# A nanobody against a phage gp6-like head-tail connector protein

A helical tyrosine stood out in the site on the phage gp6-like head-tail connector protein, with acidic residues nearby and two CDR loops of the starting nanobody meeting on it. All structures and effects on binding described here were computer predictions, not measurements.

Target sequence: MKRTKSMIYKETSKSIDLFLYATSDDDLYRRMITPIIENLRKKAIKGAYDKEKAVDAYYYIATEASKNYNKDFGYSFSVSDRFSAAVDMEEYYREDEVFL

Starting nanobody: QVQLVESGGGLVQAGASLRLSCAASGSTFNSKNVIMGWYRQAPGKQRELVAAIRSRKDRTNYADSVKGRFTISRDRAKNMVYLQMNSLKPEDTAVYYCNFLQLKGGKPNNSWGQGTQVTVSS

Predicted structure:
Amino acid sequence: MKRTKSMIYKETSKSIDLFLYATSDDDLYRRMITPIIENLRKKAIKGAYDKEKAVDAYYYIATEASKNYNKDFGYSFSVSDRFSAAVDMEEYYREDEVFL
Amino acid sequence: QVQLVESGGGLVQAGASLRLSCAASGSTFNSKNVIMGWYRQAPGKQRELVAAIRSRKDRTNYADSVKGRFTISRDRAKNMVYLQMNSLKPEDTAVYYCNFLQLKGGKPNNSWGQGTQVTVSS
Repeated sequence: MKRTKSMIYKETSKSIDLFLYATSDDDLYRRMITPIIENLRKKAIKGAYDKEKAVDAYYYIATEASKNYNKDFGYSFSVSDRFSAAVDMEEYYREDEVFL
Repeated sequence: QVQLVESGGGLVQAGASLRLSCAASGSTFNSKNVIMGWYRQAPGKQRELVAAIRSRKDRTNYADSVKGRFTISRDRAKNMVYLQMNSLKPEDTAVYYCNFLQLKGGKPNNSWGQGTQVTVSS
């Protein structure tokens, strides 16, 4: 993923709301999050876990969640909020007791 | 599965304070990766996140509209989360919901309370 200047971590109520929305969505979890977690787990086992690339993968998920949120609620999240949610997702799933 | 029960809502005058409580029961709270929050929803409005607290280091975050007036806290021993609401305004009128997100075994466990009404008259 190409990083822009807007991709700076800043925890806000909006970024946390998106994070909670994305991680609570059953369809998104089954379709997109589970395959990403499985791939990242394999990389971690091989000592090849790249946090920046992991955040990039979660950024695409946060962007998809933002589109769904917009359909439900009419709000569009900024690049900064989506990036911040992705950073939070990376930490959240990497720190799951069953990740490794 | 975690069950959440909110309490502490009511009708108050502008400028007053209220303390909301959220009692959590059920499965274990001992996960490192627990986030608890308060949302609110006024009639005809979109729900919004008011405050959140993460289990790691008790990090807190607030909506801009409540910063400096509201404080989220937790009591780990009692499995309680609190929202201290000071300097209440009519625009704070809403149903307040407690939310709990816990990662266990890969899939997040997301739980919501049934809500408690807060009404602030001018």

Residues were numbered sequentially along each chain, not by an antibody scheme. Each step altered the nanobody and was compared with the reference, the best design up to that point.

## The loops around the target's Tyr92

Step 1 changed arginine 59 to glutamate and leucine 103 to valine. Arg59 had formed a salt bridge with the target's Glu11, while Leu103 lay against its Tyr92, Tyr93 and Asp96. Computed binding went down sharply, and no reliable pose emerged. Charge repulsion or valine's shorter reach could have been responsible.

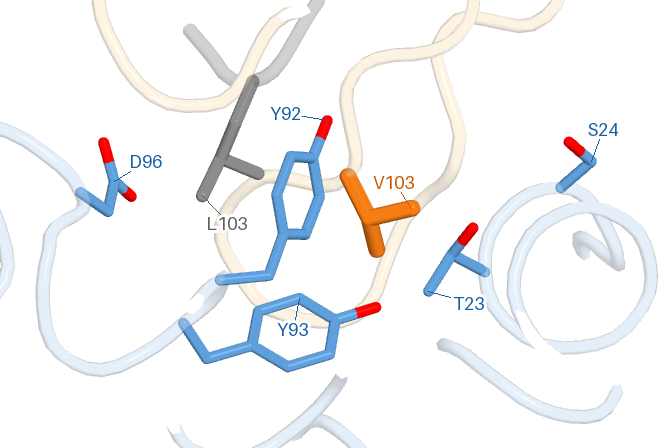
Leucine 103 to valine, overlaid on the reference pose near the target's Tyr92, Tyr93 and Asp96, with the old side chain gray, the new one orange and target residues blue. The close-ups each come from a single predicted structure, whose polar contacts are dashed; the discussion ignores those that don't recur across predictions.

Step 2 changed glycine 106 to lysine in CDR3, where the backbone had hydrogen-bonded to the target's Tyr29 and Asp96. Computed binding went far down. The complex could not be modelled with confidence; perhaps the loop needed glycine's flexibility or small size.

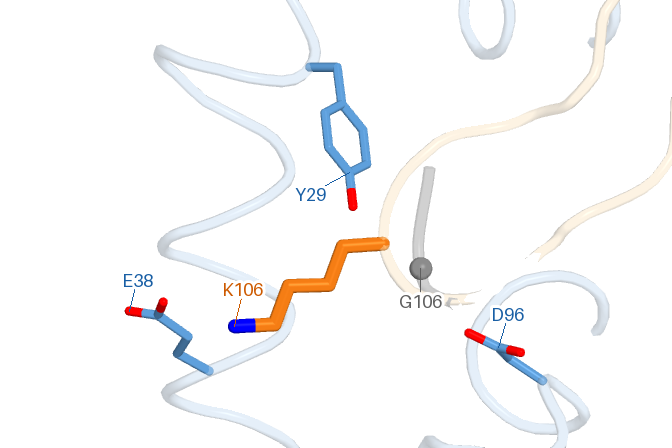
Glycine 106 to lysine, overlaid on the reference pose near the target's Tyr29, Glu38 and Asp96.

In CDR1, step 3 changed asparagine 33 to leucine. The asparagine had rested on the target's Tyr92 and hydrogen-bonded to its backbone. Computed binding went down steeply, again without a dependable pose. A nonpolar side chain probably sat poorly beside that polar backbone.

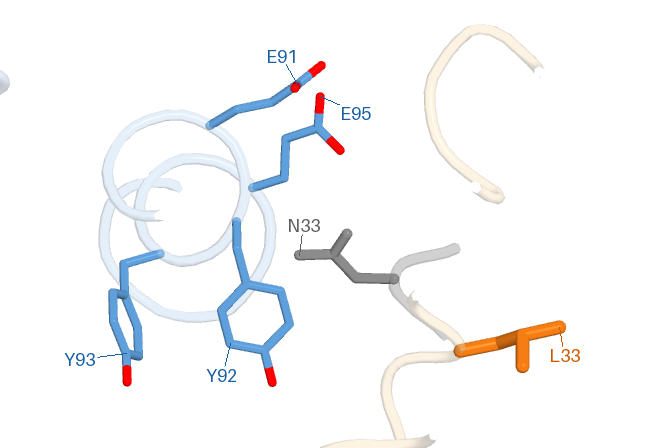
Asparagine 33 to leucine, with the target's Glu91, Tyr92, Tyr93 and Glu95.

## Salt bridges and the periphery

Step 4 changed arginine 56 to lysine and lysine 107 to arginine. Arg56 had paired with the target's Glu95; Lys107 had paired with its Asp26, touched Tyr29 and sat near the like-charged Arg30. Computed binding went up, and this design became the reference. Lys56 bridged the target's Glu91 as well as Glu95, while the nanobody's Arg54 let go of Glu91. Arg107 kept the Asp26 bridge and Tyr29 packing, lost a backbone hydrogen bond to Tyr29 and avoided Arg30. Better charge placement was a plausible cause, though neither change was tested alone.

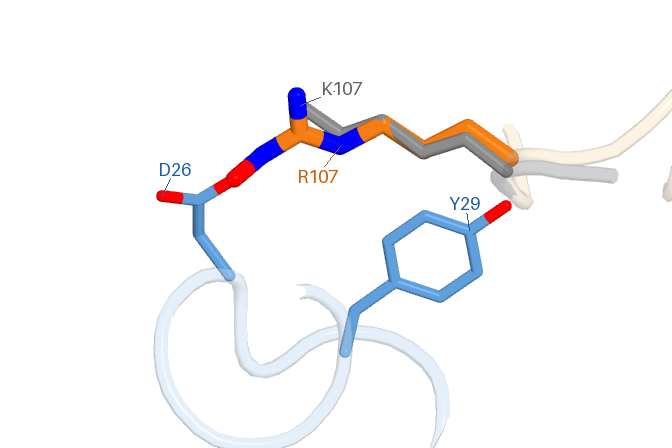
Lysine 107 to arginine, with the target's Asp26 and Tyr29.

Step 5 changed threonine 28 to leucine, at a CDR1 position with no lasting target contact. Computed binding held level, and the reference stayed. Leucine did not engage the target either, which likely explained the indifference.

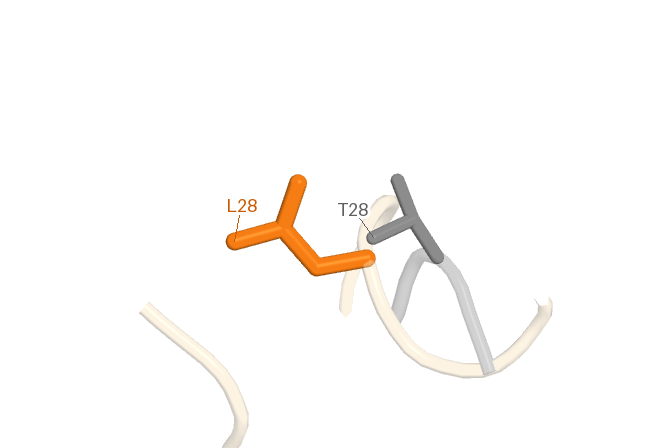
Threonine 28 to leucine, with no target residue near enough to draw.

Step 6 changed asparagine 109 to tyrosine, at a CDR3 position that also lacked a steady contact. Computed binding went up, so Tyr109 joined the reference. The tyrosine made no stable contact either, leaving the gain unexplained by the interface.

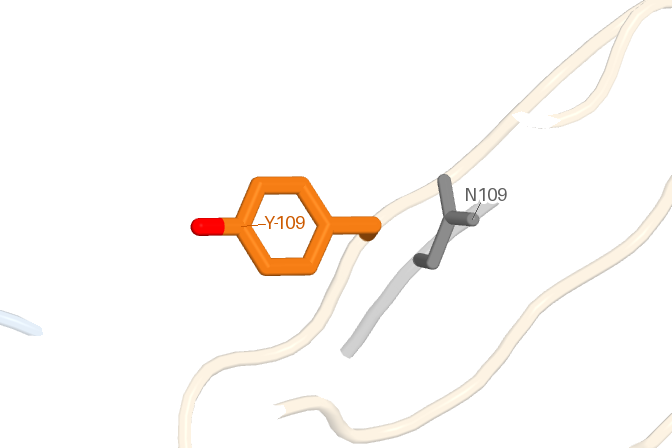
Asparagine 109 to tyrosine, with no target residue near enough to draw.

## Between the target's Tyr92 and Ser24

Step 7 changed asparagine 33 to isoleucine and leucine 103 to tryptophan. Both old residues had packed on the target's Tyr92 and hydrogen-bonded to it, Leu103 through its own backbone. Computed binding went down a long way. Ile33 lost touch with the target, although neighbouring Val34 reached Tyr92; Trp103 kept leucine's packing partners but not its hydrogen bond. The result echoed step 3, but either change could have contributed.

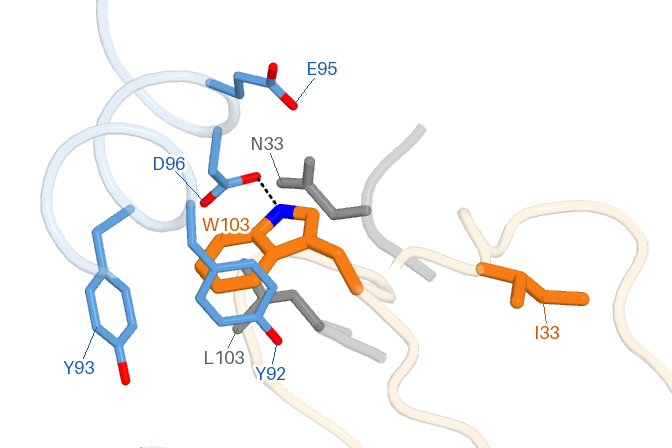
Leucine 103 to tryptophan and asparagine 33 to isoleucine, with the target's Tyr92, Tyr93, Glu95 and Asp96.

Step 8 changed asparagine 110 to aspartate, where the amide had hydrogen-bonded to the target's Ser24. Computed binding went down. Aspartate still touched the serine but made no hydrogen bond, suggesting that a neutral donor suited this spot better than a negative charge.

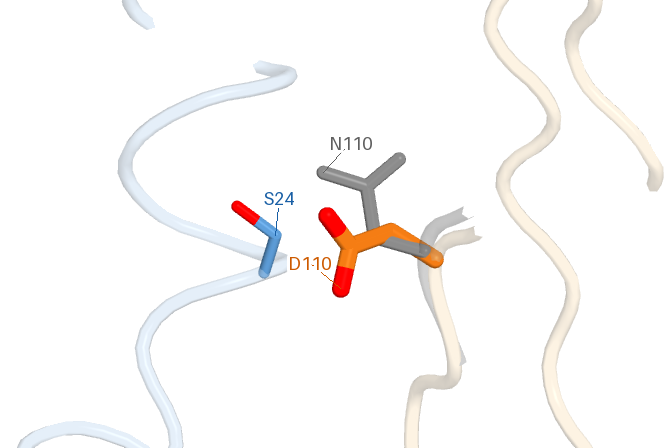
Asparagine 110 to aspartate, with the target's Ser24.

Step 9 combined asparagine 33 to leucine with leucine 101 to isoleucine. Asn33 had held the target's Tyr92, and Leu101 had touched its Leu20 and Tyr92. Computed binding went down heavily, with no trustworthy pose. Leu33 alone had done the same, so little could be learned about Ile101.

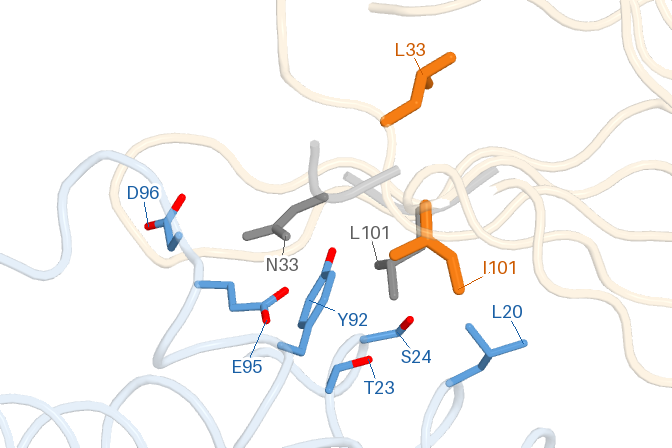
Leucine 101 to isoleucine and asparagine 33 to leucine, overlaid on the reference pose near the target's Leu20, Thr23, Tyr92 and Glu95.

Step 10 changed leucine 101 to tryptophan, at the same contact with the target's Leu20 and Tyr92. Computed binding went up greatly, making this the reference. Tryptophan kept both partners, added the target's Phe19 and Thr23, and hydrogen-bonded to Thr23. The broad ring probably filled space that leucine had left open, while offering a donor to the threonine.

Elsewhere, the nanobody's Arg54 gained a hydrogen bond to the target's Tyr92, and its Gly105 backbone bonded to the target's Asp96 and Glu97. Gly106 lost its bond to the target's Tyr29. Asn33 lost its bond to the Tyr92 backbone, so that bond was evidently dispensable in this design.

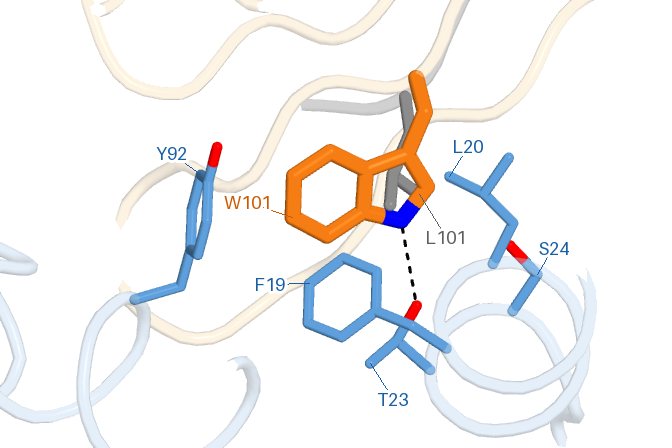
Leucine 101 to tryptophan, with the target's Phe19, Leu20, Thr23, Ser24 and Tyr92.

## The tip of CDR3

Step 11 changed proline 108 to glutamate. The proline had lain against the target's Thr23, Ser24 and Tyr29. Computed binding barely moved, and proline was kept. Glutamate traded Ser24 for packing and a hydrogen bond with the target's Tyr93, while the nanobody's Gly105 lost its Asp96 bond. Gains and losses may have cancelled.

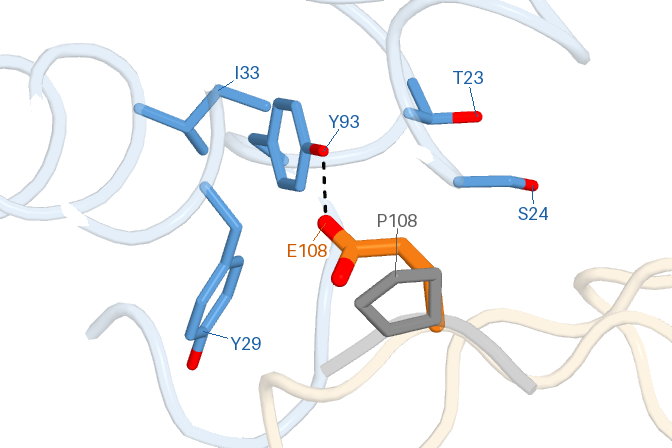
Proline 108 to glutamate, with the target's Thr23, Ser24, Tyr29 and Tyr93.

Step 12 changed glycine 105 to serine, where the backbone had bonded to the target's Asp96 and Glu97. Computed binding was essentially unchanged, and serine was not adopted. It preserved those bonds and added packing and a side-chain hydrogen bond to Glu97, apparently to little benefit.

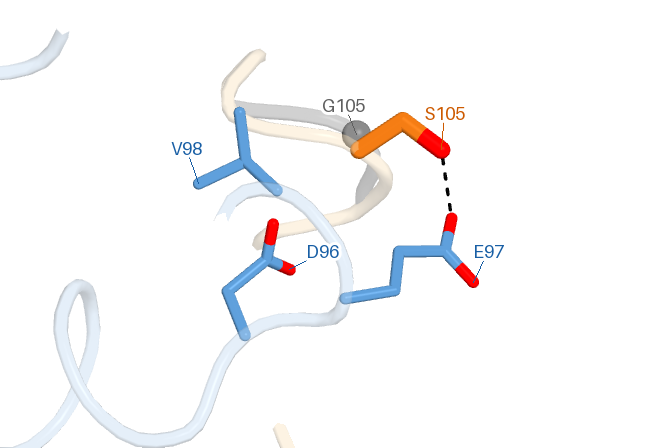
Glycine 105 to serine, with the target's Asp96, Glu97 and Val98.

Step 13 changed glycine 105 to asparagine, at the same backbone contacts. Computed binding again stayed flat, so glycine remained. Asparagine only grazed the target's Asp96 and Val98. With bonds added or removed to so little effect, this position probably contributed little.

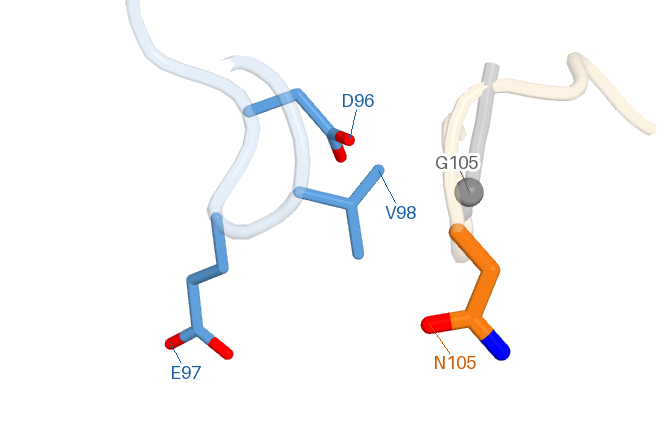
Glycine 105 to asparagine, with the target's Asp96, Glu97 and Val98.

Step 14 changed arginine 107 to methionine and proline 108 to tyrosine. By then Arg107 only brushed the target's Tyr29, while Pro108 touched its Thr23, Ser24 and Tyr29. Computed binding remained about the same, as did the reference. Met107 was similarly detached. Tyr108 kept proline's partners and hydrogen-bonded to the target's Asp26 and Ser24 backbone, and the nanobody's Gly106 regained its Tyr29 bond. Such polar contacts may merely have replaced bonds to water.

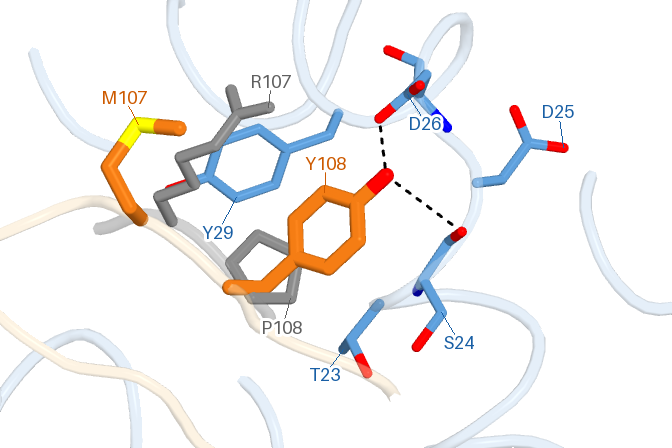
Proline 108 to tyrosine and arginine 107 to methionine, with the target's Thr23, Ser24, Asp26 and Tyr29.

## The CDR2 face

Step 15 changed alanine 52 to methionine and lysine 56 to arginine. Ala52 had touched the target's Ile16, and Lys56 had bridged its Glu91 and Glu95. Computed binding went down drastically. Both sets of contacts survived, and Arg56 also reached the target's Tyr92. However, the nanobody's Ile35, Gln46 and Leu49 lost contacts with the target's Leu20, Phe73 and Asp17, respectively. Methionine may have wedged the surfaces apart, though its effect was not isolated.

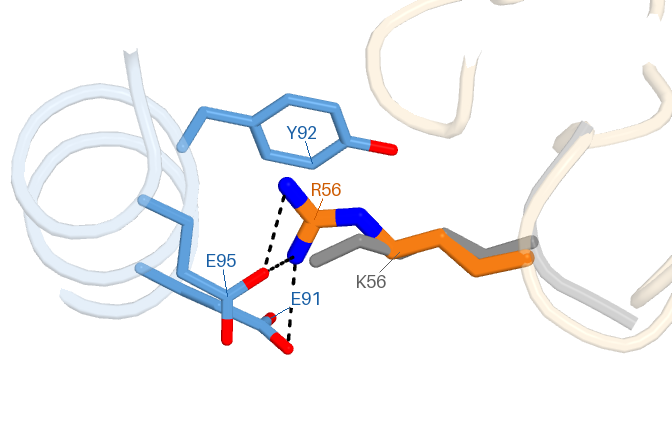
Lysine 56 to arginine, with the target's Glu91, Tyr92 and Glu95.

Step 16 changed arginine 54 to lysine and arginine 59 to glutamine. Both arginines had paired with the target's Glu11, and Arg54 also with its Asp88, besides hydrogen-bonding to Tyr92. Computed binding showed no real shift, and the arginines stayed. Lys54 kept the salt bridges without the hydrogen bond, while Gln59 hardly reached Glu11. A positive charge at 54 seemed sufficient here.

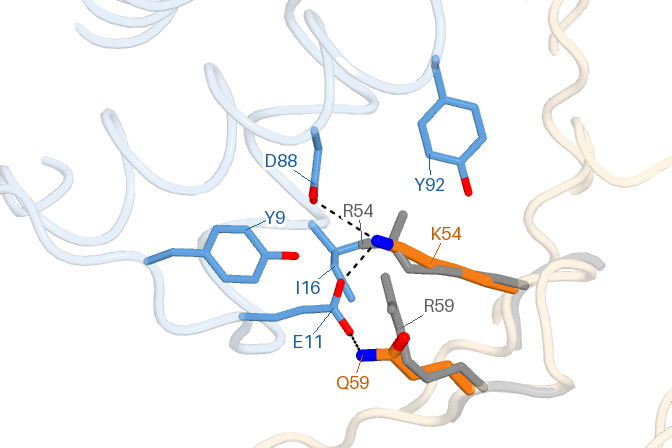
Arginine 54 to lysine and arginine 59 to glutamine, with the target's Glu11, Asp88 and Tyr92.

Step 17 changed alanine 52 to leucine, at the contact with the target's Ile16. Computed binding went down. Leucine still touched Ile16, and the nanobody's Asn33 recovered its Tyr92 backbone bond. However, its Ile35 came off the target's Phe19 and Leu20, and its Tyr39 lost a hydrogen bond to the target's Asp17. As with methionine, extra bulk seemed to displace neighbouring contacts.

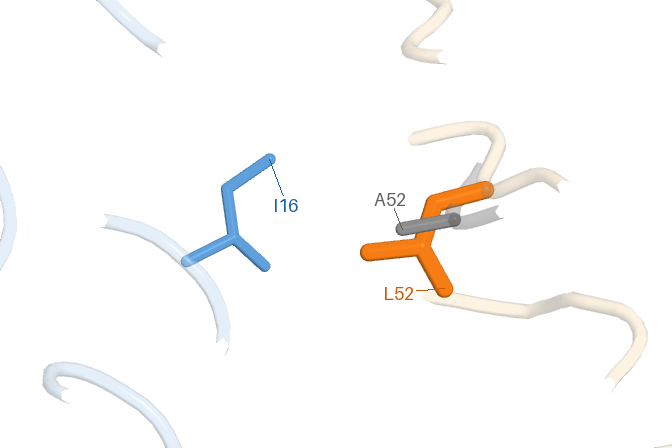
Alanine 52 to leucine, with the target's Ile16.

## The whole interface

The best design came from step 10 and carried Lys56, Trp101, Arg107 and Tyr109. Its computed binding was far above that of the starting nanobody, and its interface was predicted with confidence.

Final nanobody: QVQLVESGGGLVQAGASLRLSCAASGSTFNSKNVIMGWYRQAPGKQRELVAAIRSKKDRTNYADSVKGRFTISRDRAKNMVYLQMNSLKPEDTAVYYCNFWQLKGGRPYNSWGQGTQVTVSS

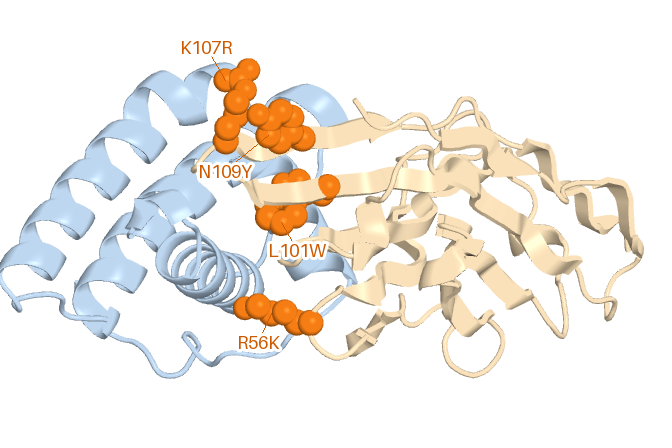
The final complex, with the target pale blue, the nanobody pale orange and side chains that differ from the start as orange spheres.

The predictions favored a large aromatic with a hydrogen-bond donor at nanobody position 101, against the target's Phe19, Leu20, Thr23 and Tyr92. Ile35 and Leu103 completed that packing, while framework residues Tyr39 and Leu49 met the target's Asp17 and Ile16. Positive side chains at 54 and 56 matched the target's Glu11, Asp88, Glu91 and Glu95. Asparagine was preferred at 33 and 110, alanine at 52 and glycine at 106. Tyrosine at 109 helped for unclear reasons, and positions 28, 105 and 108 tolerated the changes tried.

The predictions argued against bulk at 52, branched nonpolar residues at 33, lysine at 106 and aspartate at 110. Glutamate at 59 and valine or tryptophan at 103 remained suspect, although each was tested only alongside another change.